A histidine in a loop of the target, a Rieske (2Fe-2S) protein from the Terrabacteria group, is where side chains from CDR1 and CDR3 of this nanobody meet. Every structure here is modelled, and every verdict on binding is a prediction drawn from those models, not a measurement.

Target sequence: MAEFITVAATSDVEEGAAKAFEVKGAEVAVARSGSALYAFSDICTHRHCNLSMGGEIDGTTIRCECHGSMFSMETGEVIEGPATEAIKTYGVREQDGQIQVEA

Starting nanobody: QVQLQESGGGLVQPGGSLRLSCAASGSISGILVMGWYRQTPGNQRELVATIMDDGRTNYADSLKGRFTISRENAENTVYLQMNSLKPEDTAIYYCKYLVELGPDEDYTYWGQGTQVTVSS

A model of the two together, with the target as the first chain:
């Protein structure tokens, strides 16, 4: 059964920014854009750069700093290569002043 | 079997510096990313810094230029130079190596952690 795991306080992930956490063995990025939170694998599927590290957030997309692969933060789908595989997405919510990832 | 071990942690006063090291206990090849995470009680490990096999470095914004990650390829060692330390930097620091075992096959090794405590 999946469960929500607290990773940060609400204020720890600012608008337009991302942070990454180890959650049940996975490296999970949490990003805030347009008042919404998104959680997804922090590992770019092209060459394993960490998306939270220098990734450019625009609307519901994040662009990997290393080679410019772009992914939907909503679905994990590749929007622009060189990556060819989607990233995994996770449930995420704010509750009681905490950001929680469903894993 | 590869095991990672951190060293260099300890107790330091605010404004001080520490240098963390992480070394593998065995032969390891195919390293794609080396990094550092940190963990405070009751929280998940948070990513601090990464260095890629091509030498690119990245840092969490909260560090504000106080930390420098580096690597020594001949010995597959990663370092974290921590300057201007603050009480909020108190945590257990873990190194992490992401390695390519084969085509489309990755594995992540985690260190055992080293305590950094910043207090007067």
């Amino acid at each position: 059964m999946a469960e929500f795991i607290t990773v940060a306080a609400t204020s720890d992930v600012e608008e337009g920014a991302a942070k990454a956490f180890e959650v049940k063995g996975a490296e999970v990025a949490v990003a805030r854009s347009g008042s919404a939170l998104y959680a997804f694998s922090d590992i770019c599927t092209h060459r394993h750069c960490n998306l939270s590290m220098g990734g450019e957030i625009d609307g519901t997309t994040i662009r990997c700093e290393c080679h410019g692969s772009m992914f939907s933060m909503e679905t994990g789908e590749v929007i622009e290569g060189p990556a060819t595989e989607a990233i995994k997405t996770y449930g995420v919510r704010e509750q009681d002043g905490q950001i929680q990832v469903e894993a | 079997q590869v095991q990672l071990q951190e060293s260099g942690g300890g107790l330091v006063q605010p404004g001080g510096s520490l240098r963390l090291s992480c070394a593998a206990s065995g032969s390891i090849s195919g390293i794609l990313v080396m990094g550092w995470y940190r963990q405070t009680p009751g929280n998940q490990r948070e990513l601090v810094a990464t260095i890629m096999d091509d030498g690119r470095t990245n840092y969490a914004d909260s560090l504000k230029g106080r930390f420098t990650i580096s690597r020594e390829n001949a010995e597959n060692t990663v370092y974290l130079q921590m300057n201007s330390l603050k009480p909020e930097d108190t945590a257990i620091y873990y190194c992490k190596y992401l390695v390519e075992l084969g085509p489309d096959e990755d594995y992540t090794y985690w260190g055992q952690g080293t305590q950094v405590t910043v207090s007067s």

Numbering is sequential along each chain, with no antibody scheme. The histidine is target H48. Beside the loop contacts, the binder's framework lies along a target strand, with binder R45 and L47 making backbone hydrogen bonds to target E22 and A20. The starting design is the first running best.

## Variant 1: T50A

Grafting T50A onto the running best greatly loosens its predicted grip. In CDR2, threonine and alanine alike only graze target N50 and M53, but binder V33 loses its packing on target H48. The threonine may support neighbouring side chains.

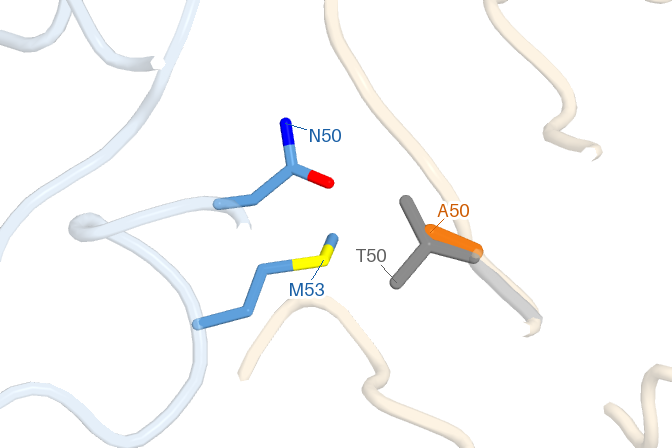
T50A beside target N50 and M53, with the old side chain gray, the new one orange and target residues blue. Throughout, dashed lines are the polar contacts of just the one model drawn; the text counts only contacts that most of the models share.

## Variant 2: L98T

Entry for L98T: predicted binding stays about level with the running best. The CDR3 leucine packs against target H48, while the shorter threonine only brushes target E27. This contact appears dispensable, but the swap is not kept.

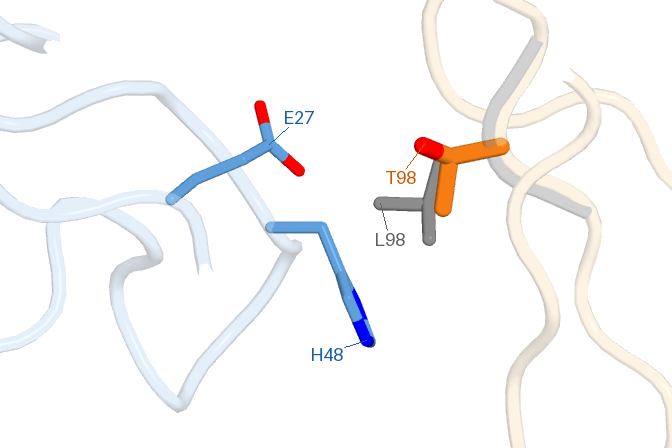
L98T with target E27 and H48.

## Variant 3: D53N

The D53N variant is modelled as roughly equivalent to the running best. Neutralising this CDR2 aspartate removes its salt bridge to target R47, and binder R56 loses its hydrogen bond to the backbone of target C66. Neither bond seems essential here. D53 stays.

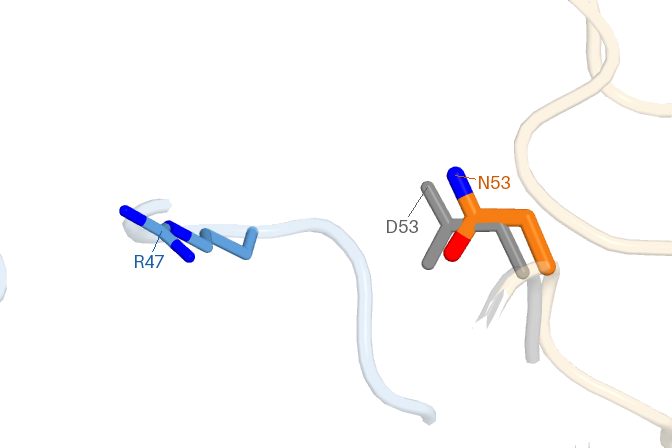
D53N with target R47.

## Variant 4: R56T

R56T is expected to weaken binding sharply. The CDR2 arginine both packs on target C66 and bonds to its backbone, whereas threonine makes no lasting contact. Binder V33 and D106 also lose their packing on target H48, and binder E46 its salt bridge to target K19. Since variant 3 tolerates losing the hydrogen bond, arginine's reach and packing may matter more.

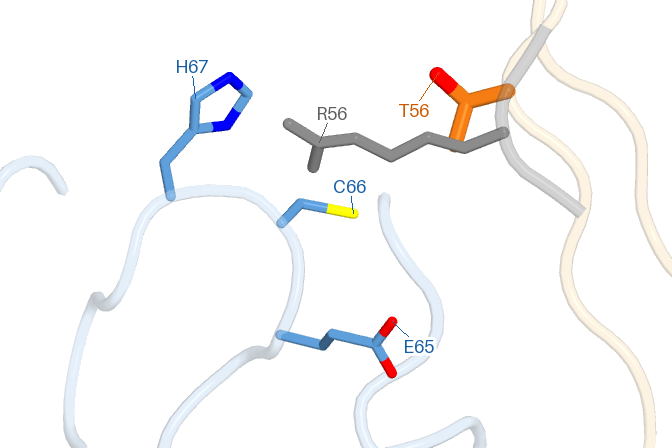
R56T with target E65, C66 and H67.

## Variant 5: M52E

Logged M52E. Predicted affinity: much worse. The CDR2 methionine rests against target C49, and with glutamate the complex has no reliable placement, so new contacts cannot be read. Burying a charge at a nonpolar contact is a plausible cause.

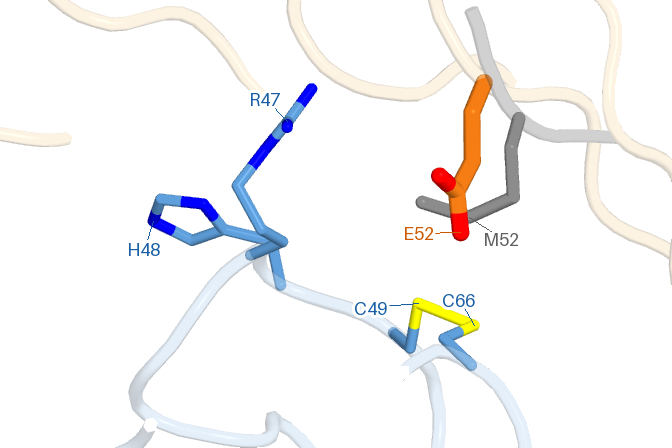
M52E with target R47, H48, C49 and C66.

## Variant 6: V33Y

V33Y on the target: a large predicted impairment. The CDR1 valine packs on target H48, and the tyrosine variant settles into no trustworthy arrangement. A broad, rigid ring may not fit here.

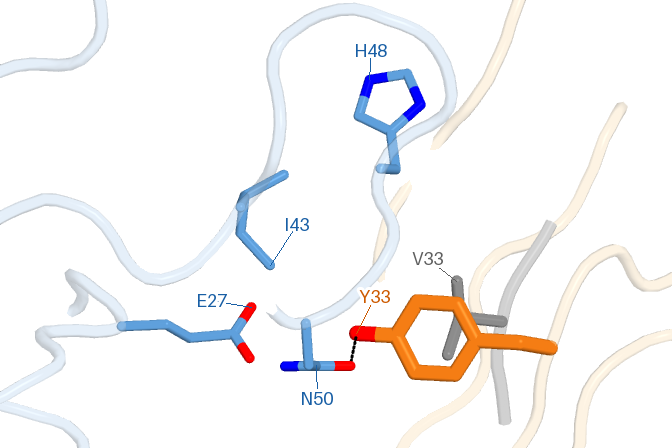
V33Y with target E27, I43, H48 and N50.

## Variant 7: D106Y

Grafting D106Y onto the running best improves its modelled grip. The CDR3 aspartate hydrogen-bonds to and packs on target H48, while tyrosine keeps only the packing. Binder L32 and V33 lose their packing on H48, as does binder Y37 on target F21. An aromatic ring may suit the histidine, though the contacts alone do not explain the gain. This becomes the running best.

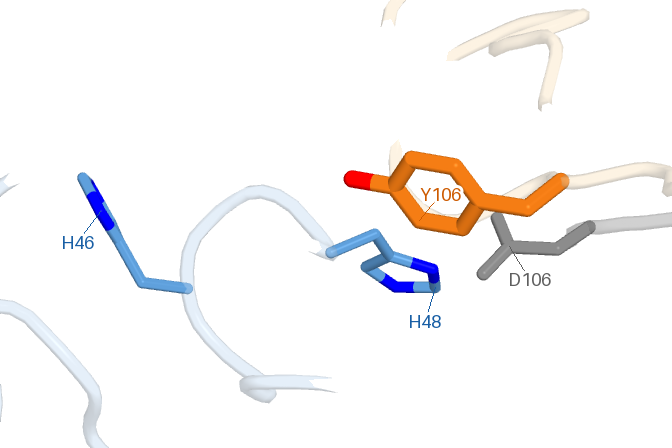
D106Y with target H46 and H48.

## Variant 8: K96Y

Entry for K96Y: relative to the running best, computed binding deteriorates severely. The CDR3 lysine packs on target E27 and forms a salt bridge with it. Tyrosine instead hydrogen-bonds to target N50, apparently a poor trade for the charge pair.

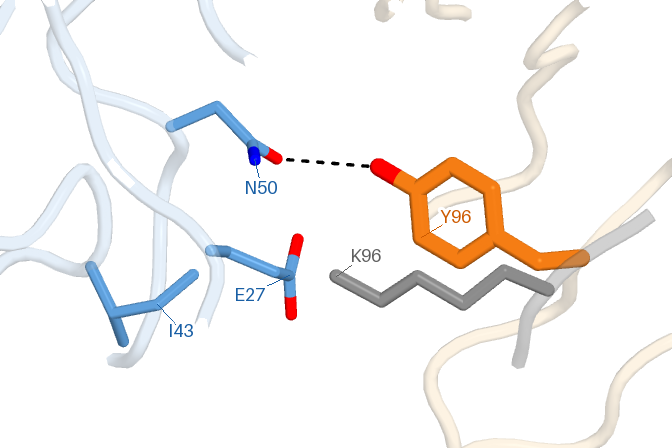
K96Y with target E27, I43 and N50.

## Variant 9: Y106E

The Y106E variant, set against the running best, is a weaker binder by prediction. Glutamate keeps the packing on target H48 and adds a hydrogen bond, and binder L32 packs there again. These gains do not account for the decline, and Y106 stays.

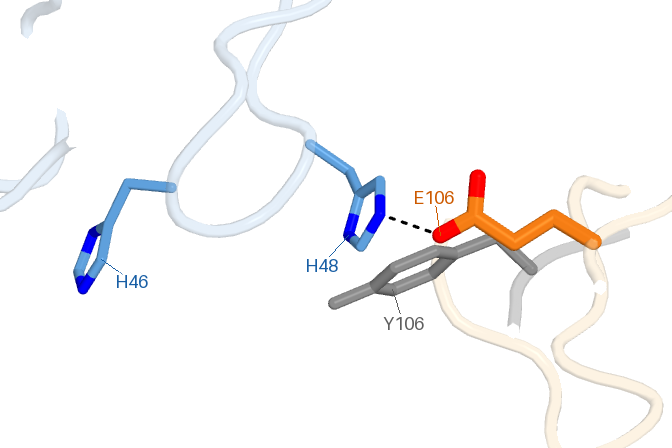
Y106E with target H46 and H48.

## Variant 10: Y106H

Y106H is expected to weaken binding. Histidine packs on target H48 as tyrosine does and also hydrogen-bonds to it, with binder L32 rejoining the contact. However, binder R56 loses its bond to target C66, and binder D104 comes near the like-charged target E85. In this background, tyrosine's larger, less polar ring may simply fit better.

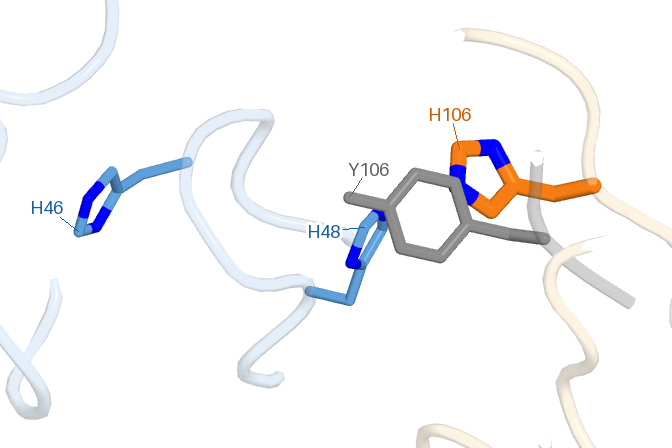
Y106H with target H46 and H48.

## Variant 11: L32I, N58G, Y106E

Logged L32I, N58G and Y106E together. Predicted affinity: improved. In CDR1, a leucine that skims target R47 becomes an isoleucine packed on target H48. In CDR2, glycine gives up asparagine's hydrogen bond to target E65 and most of its contact with target M53. E106 adds a hydrogen bond to H48 while still packing on it.

Y106E alone is unfavourable, so the gain seems to need one or both of the other swaps, whose effects cannot be separated. All three pass into the new running best.

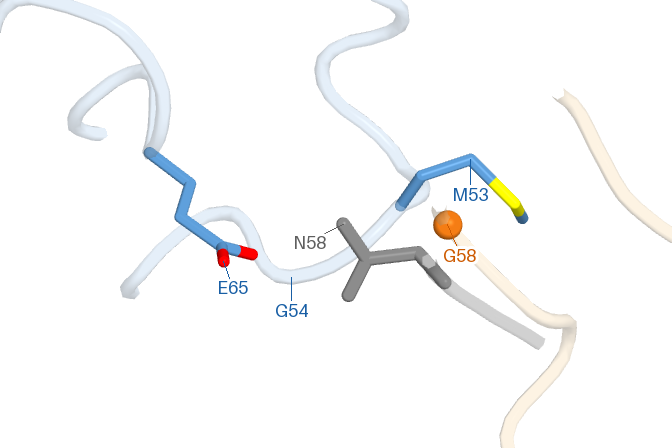
N58G with target M53, G54 and E65.

## Variant 12: T50A

T50A on the target, in this new background: a predicted impairment. Both side chains again make only glancing contact with target N50 and M53, while binder D104 approaches the acidic target E85. Direct contacts explain little, consistent with a supporting role for the threonine.

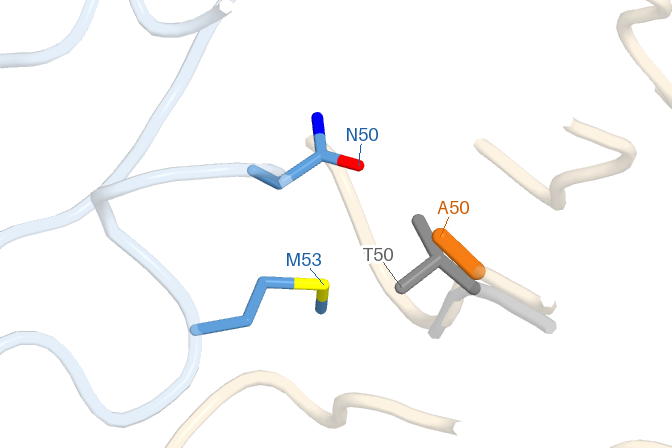
T50A with target N50 and M53.

## Variant 13: R56D, Y59W, K96Y

Grafting R56D, Y59W and K96Y onto the running best greatly loosens its computed grip. D56 loses arginine's hold on target C66. Y96 gives up the salt bridge and merely grazes target E27 and N50. In CDR2, W59 brushes target M53 just as tyrosine does, and binder Y37 regains its packing on target F21. Losing the basic side chains is the likely cost, given variants 4 and 8, but no swap is isolated here.

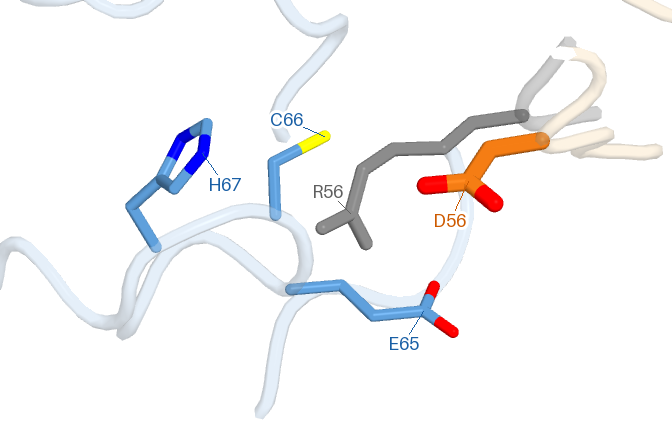
R56D with target E65, C66 and H67.

## Variant 14: T50S, R56A, K96H

Entry for T50S, R56A and K96H: predicted binding falls below the running best. S50 gains a hydrogen bond to target N50, and binder M52 now packs on target H48. Against that, A56 loses contact with target C66, H96 only grazes target E27, and binder D104 nears target E85. The lost anchors may outweigh the gains, and serine's own effect is unknown.

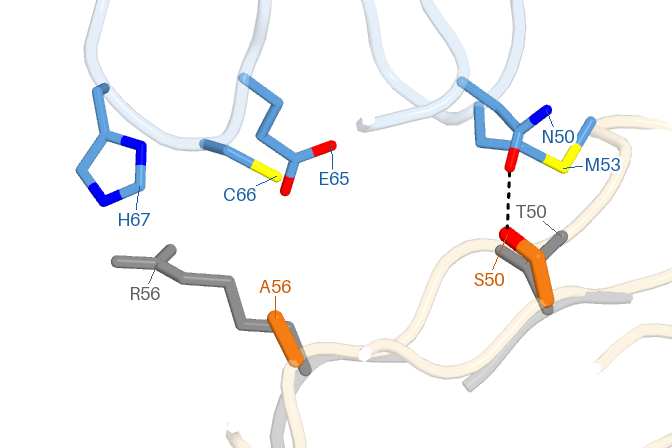
T50S and R56A with target N50, M53, E65, C66 and H67.

## Variant 15: T50Q

The T50Q variant is modelled as a far weaker binder than the running best. Glutamine packs on target N50 and M53, which threonine hardly reaches. Binder Y37 packs on target F21, and binder D104 again nears target E85. With both smaller and larger replacements faring worse, the position may need threonine's compact, branched shape.

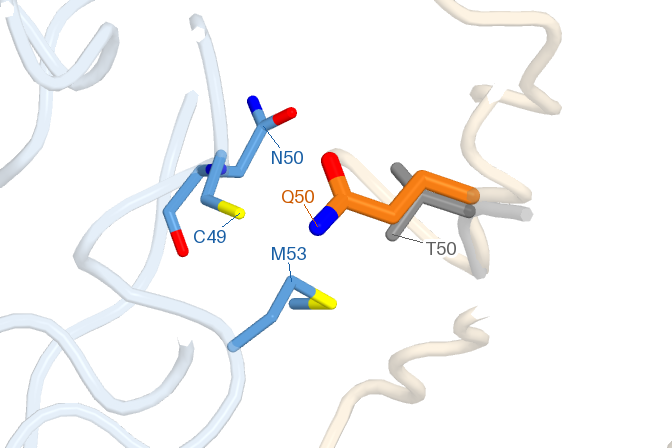
T50Q with target C49, N50 and M53.

## Variant 16: V33K

V33K is expected to improve binding. In the running best, valine only brushes target H48 and N50. Lysine hydrogen-bonds to the H48 backbone and to N50, and binder K96 gains a salt bridge to target E22. A slender, flexible chain can plausibly reach polar partners where tyrosine's ring would be crowded. The swap is kept.

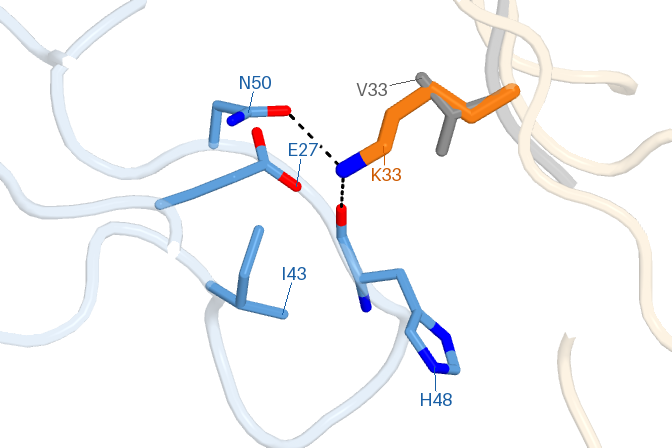
V33K with target E27, I43, H48 and N50.

## The resulting design

Variant 16 is the overall best, carrying L32I, V33K, N58G and D106E relative to the start. Its predicted binding is far better than the starting design's, and its interface is modelled with confidence.

Final sequence: QVQLQESGGGLVQPGGSLRLSCAASGSISGIIKMGWYRQTPGNQRELVATIMDDGRTGYADSLKGRFTISRENAENTVYLQMNSLKPEDTAIYYCKYLVELGPDEEYTYWGQGTQVTVSS

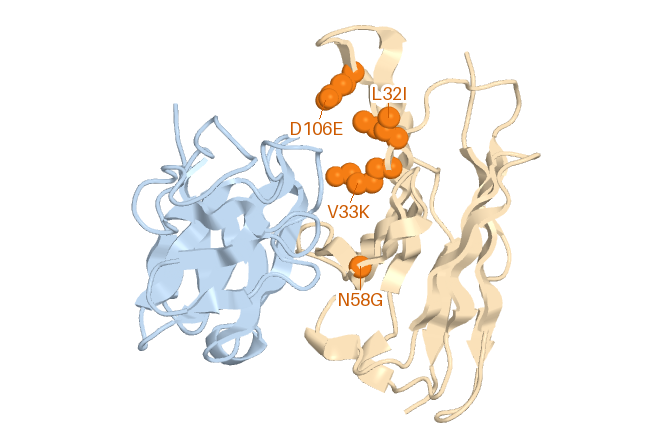
The whole final complex, with the target pale blue, the binder pale orange and side chains that differ from the start as orange spheres.

## What this target wants

The predictions favor surrounding target H48 with binder I32, M52, L98 and E106, with a long, flexible hydrogen-bond donor, K33, reaching its backbone and target N50. Position 106 depends on context: tyrosine leads among single swaps, while glutamate succeeds alongside I32 and G58.

They also favor binder R56 against target C66, K96 paired with target E22 and E27, nonpolar M52 on target C49, and compact T50. The framework contacts of binder Y37, Q44 to L47 and W110 persist from start to finish, though no swap tests them. Binder D53 and L98 each tolerate the replacement tried.

The models argue against a bulky ring at binder position 33, an acid at 52, resizing 50, and removing the long basic side chains at 56 or 96. An added hydrogen bond or closer packing does not by itself bring a better prediction.